Binding a ketosteroid isomerase-like protein from Bacteroidota with a 63-residue minibinder

The target is a ketosteroid isomerase-like protein from Bacteroidota, and the sequence used here may be a single domain of it. Proteins of this family share a small fold in which helices pack against a curved beta sheet.

Target sequence: MVVTSCRQETQPVFSEPEKEEIREIVRKKVRDGVIATRNKDIDTYMEQLPEDLVIYDENGEVISREQQRQYALEAWEIIDSTLYIDVTIDSIQFSGRDSIFVFNSQRWERLMFRRDGVTLDTVLTTQRHKETWKKNEKGWFGYTILELGGQVYINGKPYSP

The site is broad. Two target helices contribute Val30 to Gln48 and Gln68 to Ile78, and several strands contribute residues between Ile85 and Ile154. Loops around Ile55 to Glu58 and Arg114 to Arg115, and the chain end at Tyr159 and Pro161, complete it. Much of the surface is nonpolar or aromatic, but it carries acidic residues (Glu74, Glu77, Asp121, Glu131, Glu147) and basic ones (Arg110, Arg114, Arg115).

Starting binder sequence: RRRESFFFYFFSAFSFLLYLLATGDGDDEDDEIYESLVERVLRGEMSALSALEILFKRRRERR

Predicted starting complex, target first:
Amino acid sequence: MVVTSCRQETQPVFSEPEKEEIREIVRKKVRDGVIATRNKDIDTYMEQLPEDLVIYDENGEVISREQQRQYALEAWEIIDSTLYIDVTIDSIQFSGRDSIFVFNSQRWERLMFRRDGVTLDTVLTTQRHKETWKKNEKGWFGYTILELGGQVYINGKPYSP
Amino acid sequence: RRRESFFFYFFSAFSFLLYLLATGDGDDEDDEIYESLVERVLRGEMSALSALEILFKRRRERR
């Protein structure tokens, strides 16, 4: 039972210095993720994921952290090299005691292998995100993504399935 | 519109799936499988990651 004026205690107000500290944390983690992806550095990539991240397959079974690692490595085998990654943080919304929304726009241009494993295409993907980041005992991490839009370009031509 | 785990941040399983479908040459016996997987993902019948795992297995077999 919530008694009296306790209705507002679960929504701390971030001070301006606290907000700026959080912005710097988000910027650094995004930058580290970009670098890890460019360099195919799986250890640094996995460090961007919260340890309590839970992913389910279509059968409702948990996809383990080791399976997540292997899937990222397999995806990176299809990428020959990264030509360009840009992640622009458009805004951050401070709306809860331990959660925030990060809005960003991403562009990733890479050389990718076709199914034959040898032919390369230049592929640009663009994506707009609304991300939920939460604080856990190790700090702030991204947990979920709402995709707001995006496009795939293959050798300069937009592709739609 | 799609809600995803943060695992998909720079992984983007769906973009890989689309690229692999797009680069089919029309006479590959896998083309029907790729098209079916994309359609099922678009209908919400399976996750993009599960579809991509199937394709990863087939890619490994070509080596």

The starting binder opens with a short strand, whose Arg2 and Glu4 pair through their backbones with target Glu147 and Ile145. A loop rich in phenylalanine follows, then three helices. Helix 1 lies against target Ile78, Met112 and Val123, helix 2 approaches Arg115, and helix 3 runs along Tyr71, Glu74 and Ala75. The structures and the binding outcomes on this page are all computed predictions; none of them has been measured. Each variant is compared with the parent, meaning the best design so far.

1. This variant carries two mutations, Asp28 to Met and Asp30 to Arg, and the binder is likely looser than the parent. Position 28 is in the loop before helix 2, and position 30 is at the start of that helix. In the parent, Asp28 forms a salt bridge with target Arg115, while Asp30 only grazes the same residue. Met28 has no consistent contact with the target, and Arg30 puts a second positive charge near Arg115. The loss of negative charge around Arg115 may explain the result, though the two mutations cannot be separated. The parent is unchanged.

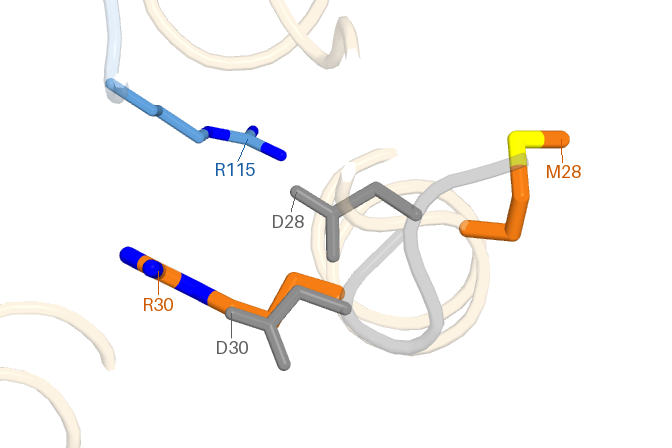
Asp28 to Met and Asp30 to Arg, shown with target Arg115; the old side chains are gray, the new ones orange and the target blue. Only one of the repeated predictions is pictured each time, with dashes for its possible hydrogen bonds; the description keeps to bonds found in a majority of the models.

2. The mutation is Leu21 to Gln, in helix 1, and the association with the target is predicted to be favored over the parent's. The backbone of Leu21 hydrogen-bonds with target Arg115, and Gln21 keeps that bond. What is new is a hydrogen bond between the glutamine side chain and target Tyr159. A polar side chain probably suits this spot because it can bond with the tyrosine, which leucine cannot do. This variant becomes the parent.

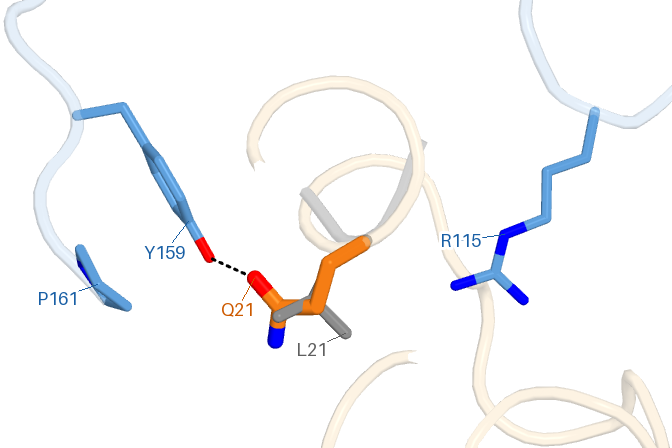
Leu21 to Gln, with target Arg115, Tyr159 and Pro161.

3. Glu53 to Met, in helix 3, likely gives a better binder than the parent. Glu53 hydrogen-bonds with target Tyr71 and lies against its ring, but it also sits near target Asp57, which has the same negative charge. Met53 gives up the hydrogen bond and rests against both Tyr71 and Asp57. Relief from the repulsion between the two acids is a plausible reason for the gain. This variant is the new parent.

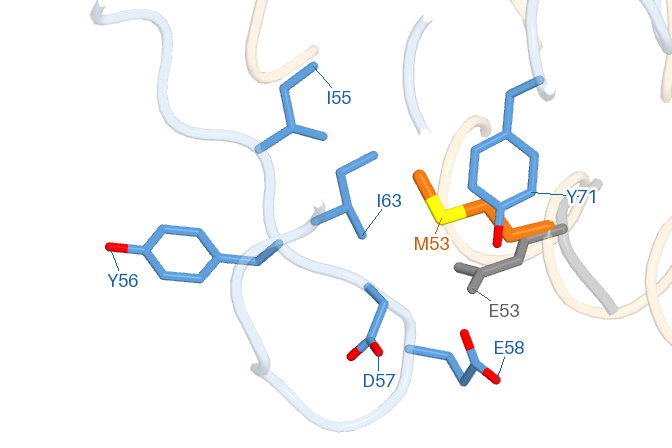
Glu53 to Met, with target Ile55, Tyr56, Asp57, Glu58, Ile63 and Tyr71.

4. Once Ser15 is changed to Leu, at the start of helix 1, the binder is expected to grip the target more loosely than the parent does. Ser15 hydrogen-bonds with target Arg110 and touches Thr125. Leu15 keeps the Thr125 contact and adds Gln127 and Val152, but it cannot form the hydrogen bond. In this parent, the lost polar contact may cost more than the added nonpolar contact returns. The parent stays in place.

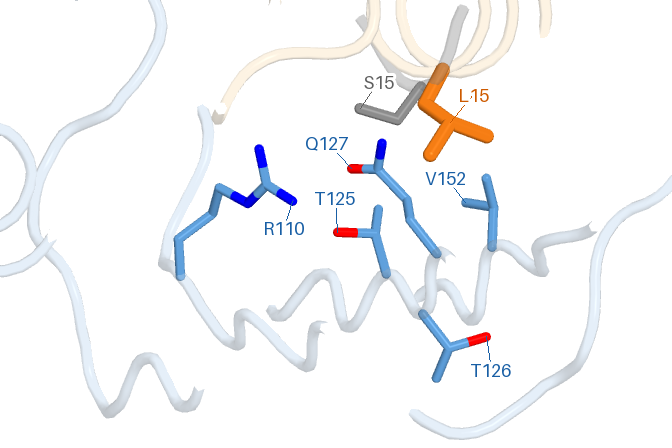
Ser15 to Leu, with target Arg110, Thr125, Thr126, Gln127 and Val152.

5. With Glu4 to Arg, in the binder's first strand, the binder is likely looser than the parent. Glu4 pairs backbone to backbone with target Ile145, even though its side chain sits near Glu147, a residue of like charge. On charge alone, arginine might look like an improvement. In the model, however, Arg4 has only marginal contact with Glu58 and Ile145, and the backbone pairing is gone. Arg2 also loses its pairing and its salt bridge with Glu147. The disrupted strand pairing probably outweighs any benefit from the charge. The parent is kept.

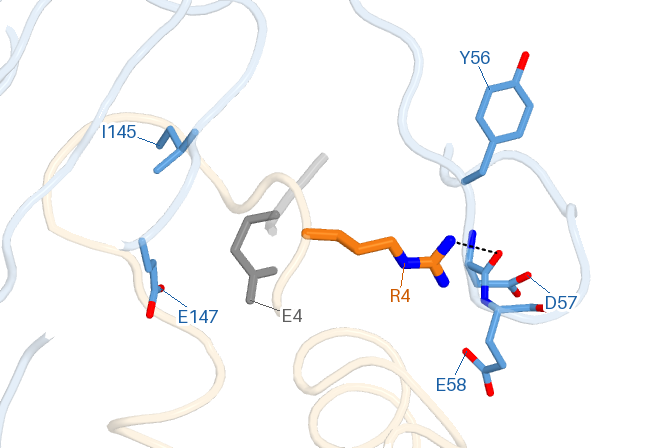
Glu4 to Arg, with target Tyr56, Asp57, Glu58, Ile145 and Glu147.

6. Here Glu4 to Arg is combined with Tyr9 to Lys, a mutation in the phenylalanine-rich loop, and the association with the target is predicted to be disfavored relative to the parent. Arg4 again lacks the backbone pairing with target Ile145, and Arg2 loses its salt bridge with Glu147. Tyr9 merely brushes target Tyr45, whereas Lys9 lies against that residue and hydrogen-bonds with it through the backbone. The weakened strand edge is again a likely cause, but this pair does not show what Lys9 does alone. The parent does not change.

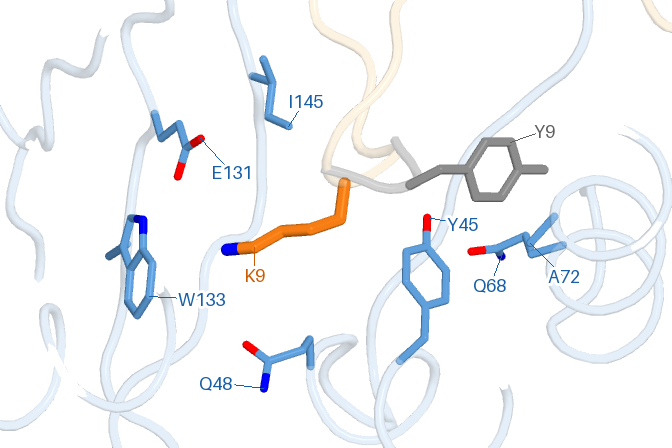
Tyr9 to Lys from this double variant, with target Tyr45, Gln48, Gln68, Ala72, Glu131, Trp133 and Ile145.

7. Phe6 to Glu, in the loop just after the first strand, is likely on par with the parent. Phe6 pairs through its backbone with target Tyr143 and rests against it. Glu6 sits against target Ile55 instead, and the neighbors take over the pairing: Ser5 with Ile145 and Phe7 with Tyr143. The backbone bonds of Arg2 and Glu4 disappear. The new pairing may roughly compensate for the old. The parent stays as it was.

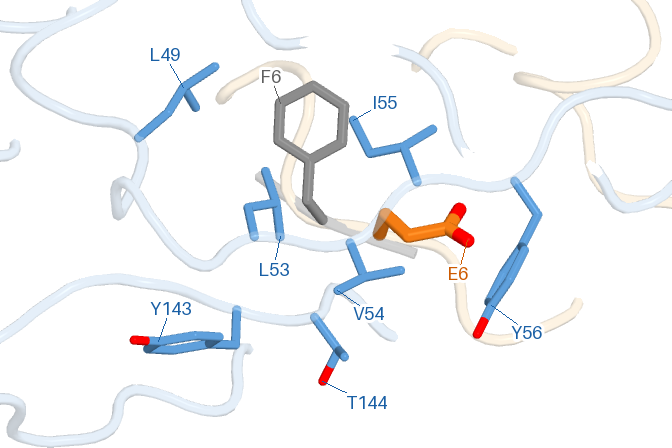
Phe6 to Glu, with target Leu49, Leu53, Val54, Ile55, Tyr56, Tyr143 and Thr144.

8. Once Leu18 is changed to Glu, in helix 1, the binder is expected to grip the target more loosely than the parent does. Leu18 lies against target Pro161. Glu18 touches both Pro161 and Tyr159, so contact is not lost. The likelier problem is that a charged side chain gains little from a largely nonpolar surface and pays to leave water. The parent carries on unchanged.

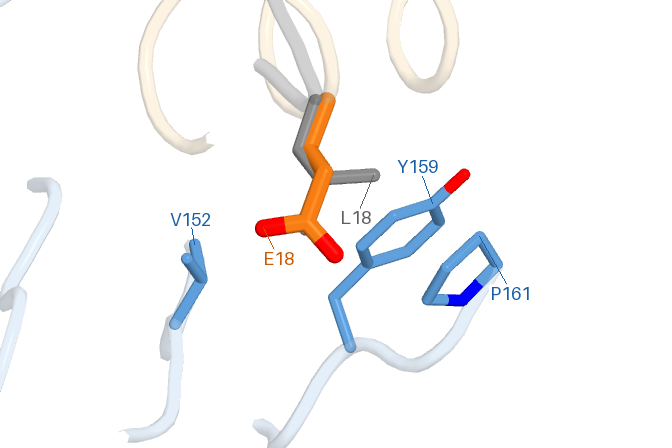
Leu18 to Glu, with target Val152, Tyr159 and Pro161.

9. The mutation is Tyr19 to Phe, in the middle of helix 1, and the binder is likely on par with the parent. Tyr19 is well surrounded, touching target Met112, Phe113, Arg114, Asp121, Val123 and Ile154. Its side chain also hydrogen-bonds with Asp121 and with the backbone of Met112. Phe19 keeps every one of the packing contacts and loses both hydrogen bonds. The aromatic ring therefore seems to do most of the work here. The parent remains.

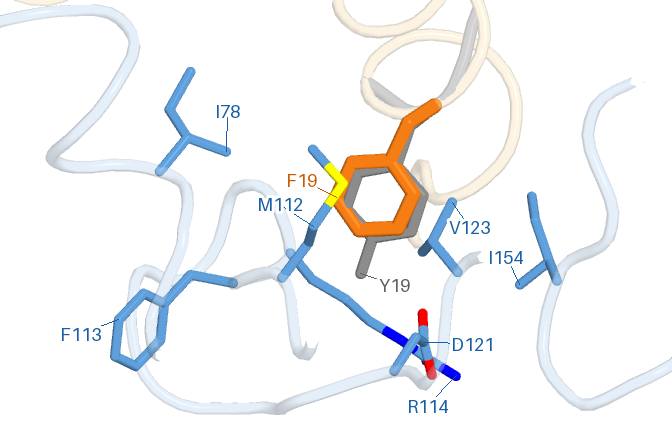
Tyr19 to Phe, with target Ile78, Met112, Phe113, Arg114, Asp121, Val123 and Ile154.

10. With Phe7 to Leu, in the loop before helix 1, the association with the target is predicted to be on par with the parent's. Phe7 rests against target Leu49. Leu7 moves to Ile55 and Gln68, and its backbone hydrogen-bonds with Tyr45. Both side chains are nonpolar, so either may suit this greasy pocket. The parent is retained.

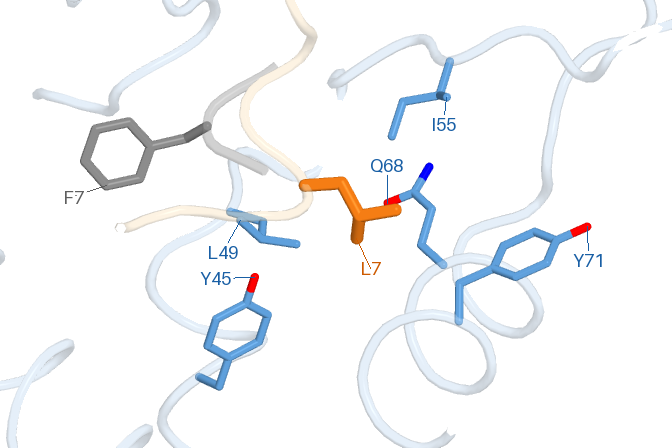
Phe7 to Leu, with the old binder laid onto the new pose and target Tyr45, Leu49, Ile55, Gln68 and Tyr71.

11. Leu20 to Glu, in helix 1, likely gives a binder on par with the parent. Leu20 lies against target Ile78, and its backbone hydrogen-bonds with Arg115. Glu20 keeps the backbone bond, drops the Ile78 contact and forms a salt bridge with Arg115. A nonpolar contact seems to be exchanged for a charged one of similar value. The parent is not replaced.

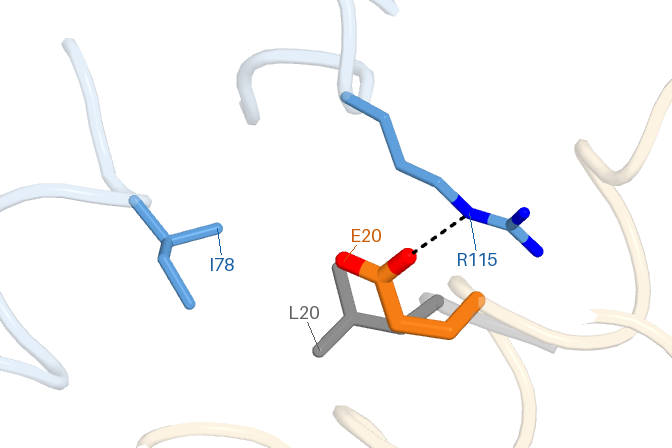
Leu20 to Glu, with target Ile78 and Arg115.

12. Once Phe10 is changed to Asn, in the same loop as Phe7, the binder is expected to grip the target about as tightly as the parent does. Phe10 rests against target Gly33 and Tyr45. The smaller Asn10 leaves both and instead touches Thr37, with which it hydrogen-bonds. The polar bond may make up for the lost aromatic contact. The parent holds its place.

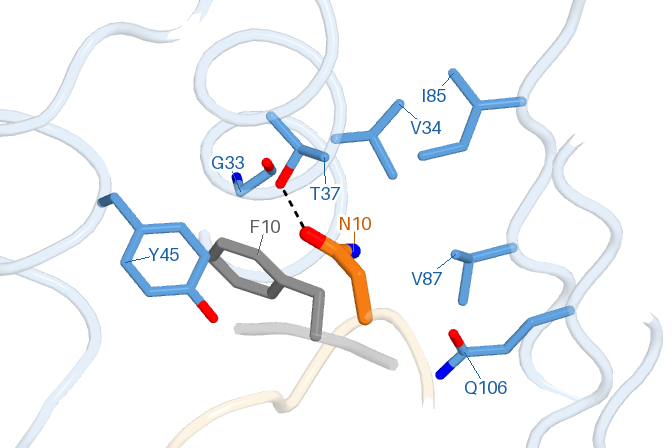
Phe10 to Asn, with target Gly33, Val34, Thr37, Tyr45, Ile85, Val87 and Gln106.

13. The mutation is Arg1 to Met, at the start of the binder chain, and the binder is likely on par with the parent. Arg1 makes only glancing contact with target Leu146, Glu147 and Leu148, while Met1 settles against all three. The added nonpolar contact may be balanced by the loss of a positive charge near Glu147. The parent stays the same.

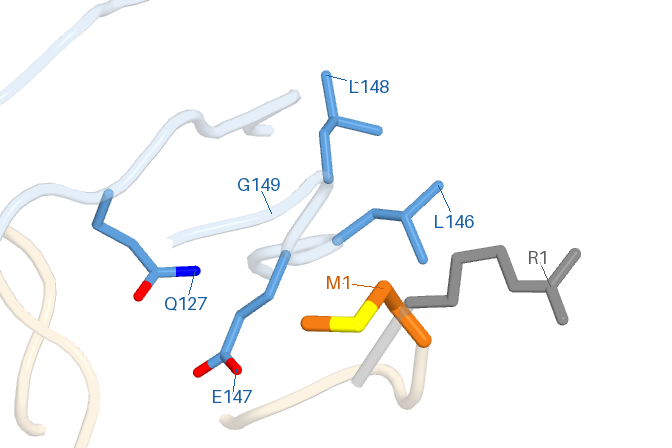
Arg1 to Met, with target Gln127, Leu146, Glu147, Leu148 and Gly149.

14. With Phe8 to Ile, also in the loop before helix 1, the association with the target is predicted to be on par with the parent's. Phe8 hardly reaches target Tyr45 and Ile145, and Ile8 reaches them no better. With so little contact on either side of the mutation, little was probably at stake. The parent is not changed.

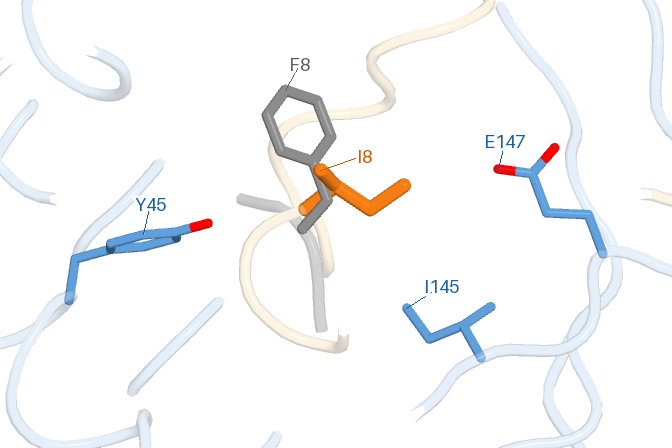
Phe8 to Ile, with target Tyr45, Ile145 and Glu147.

15. Ser12 to Thr, near the end of that loop, is likely on par with the parent. Ser12 touches target Gln127 and hydrogen-bonds with Glu147. Thr12 lies against Glu147 without the hydrogen bond. The two side chains are close in size and polarity, which fits a result this flat. The parent is carried on.

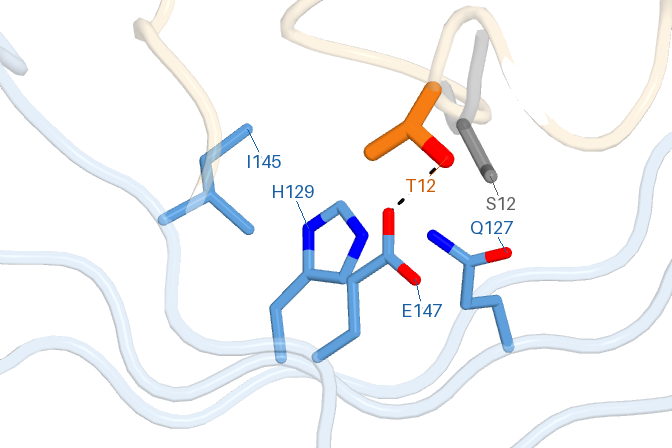
Ser12 to Thr, with target Gln127, His129, Ile145 and Glu147.

16. This variant joins Tyr9 to Lys with Ser15 to Leu, and the binder is expected to grip the target more tightly than the parent does. Tyr9 only skims target Tyr45. Lys9 forms a salt bridge with Glu131, hydrogen-bonds with Asn104 through its side chain and with Gln127 through its backbone, and lies against Ile145. Leu15 loses the serine's bond with Arg110 but rests against Thr125, Gly150, Gln151 and Val152. The match between the lysine's positive charge and Glu131 is a plausible contributor. Leu15 alone was predicted to weaken binding, and Lys9 has not been modelled alone, so the gain belongs to the pair. This variant becomes the parent.

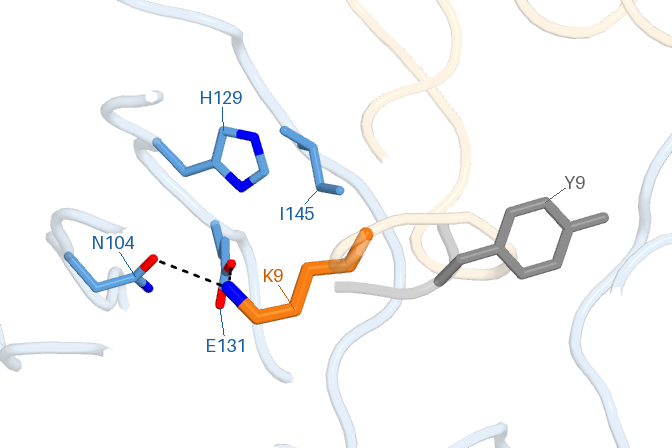
Tyr9 to Lys from this double variant, with the old binder laid onto the new pose and target Asn104, His129, Glu131 and Ile145.

17. The mutation is Leu15 to Ile, at the start of helix 1, and the binder is likely looser than the parent. Leu15 touches target Thr125, Gly150, Gln151 and Val152. Ile15 keeps Thr125 and Val152 and gains Gln127, but loses Gly150 and Gln151. Nearby, Phe8 drops its contacts with Tyr71 and Ala75. Isoleucine is as greasy as leucine, so its different shape may be what fits less well. The parent stands.

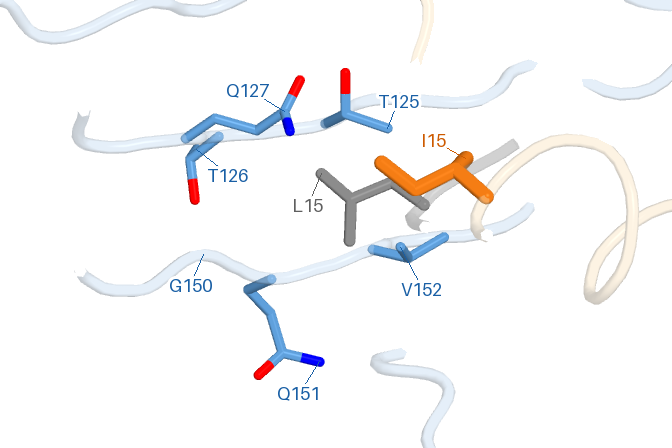
Leu15 to Ile, with target Thr125, Thr126, Gln127, Gly150, Gln151 and Val152.

The best design overall is the variant of paragraph 16. It differs from the starting binder by Tyr9 to Lys, Ser15 to Leu, Leu21 to Gln and Glu53 to Met, and it is predicted to bind far better than the start.

Best binder sequence: RRRESFFFKFFSAFLFLLYLQATGDGDDEDDEIYESLVERVLRGEMSALSALMILFKRRRERR

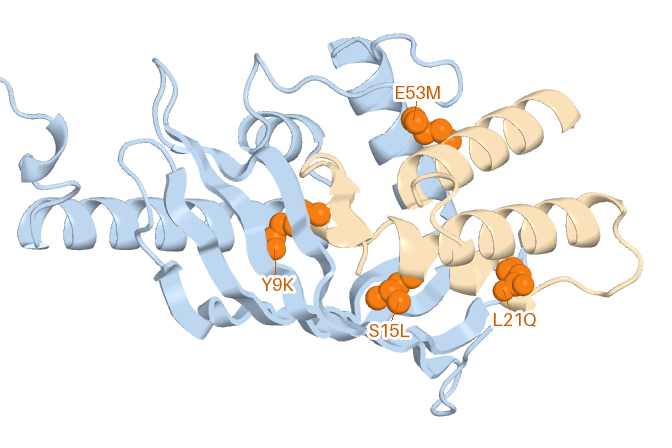
The whole complex of the best design, target pale blue and binder pale orange, with the side chains that differ from the start as orange spheres.

What this target wants, as far as the predictions go, is a binder that matches each patch of a mixed surface. At the strand edge formed by Ile145 and Glu147, they favor keeping the backbone pairing of Arg2 and Glu4. Arginine at position 4 lost both times it appeared, once alongside another mutation. Near Glu131, a lysine at position 9 looks promising, but only together with Leu15. At position 15, leucine is favored over isoleucine when Lys9 is present, while serine is favored over leucine when Tyr9 is there.

Along helix 1, position 18 calls for a nonpolar side chain facing Tyr159 and Pro161, and glutamate is best avoided. Position 19 needs an aromatic ring, with tyrosine and phenylalanine about equal. Position 20 accepts leucine or glutamate, and position 21 favors glutamine, which can bond with Tyr159. Around Arg115, the predictions favor acidic residues at positions 28 and 30, though these were changed only together. In helix 3, position 53 favors methionine over glutamate, which would sit near Asp57.

Positions 1, 6, 7, 8, 10 and 12 each tolerated the one substitution tried, so they offer some freedom, at least one at a time. Phe11, Phe16, Phe56 and Arg60 also make substantial contacts in the best model, with Arg60 forming a salt bridge with Glu74, but none of them was varied, and their importance remains an assumption.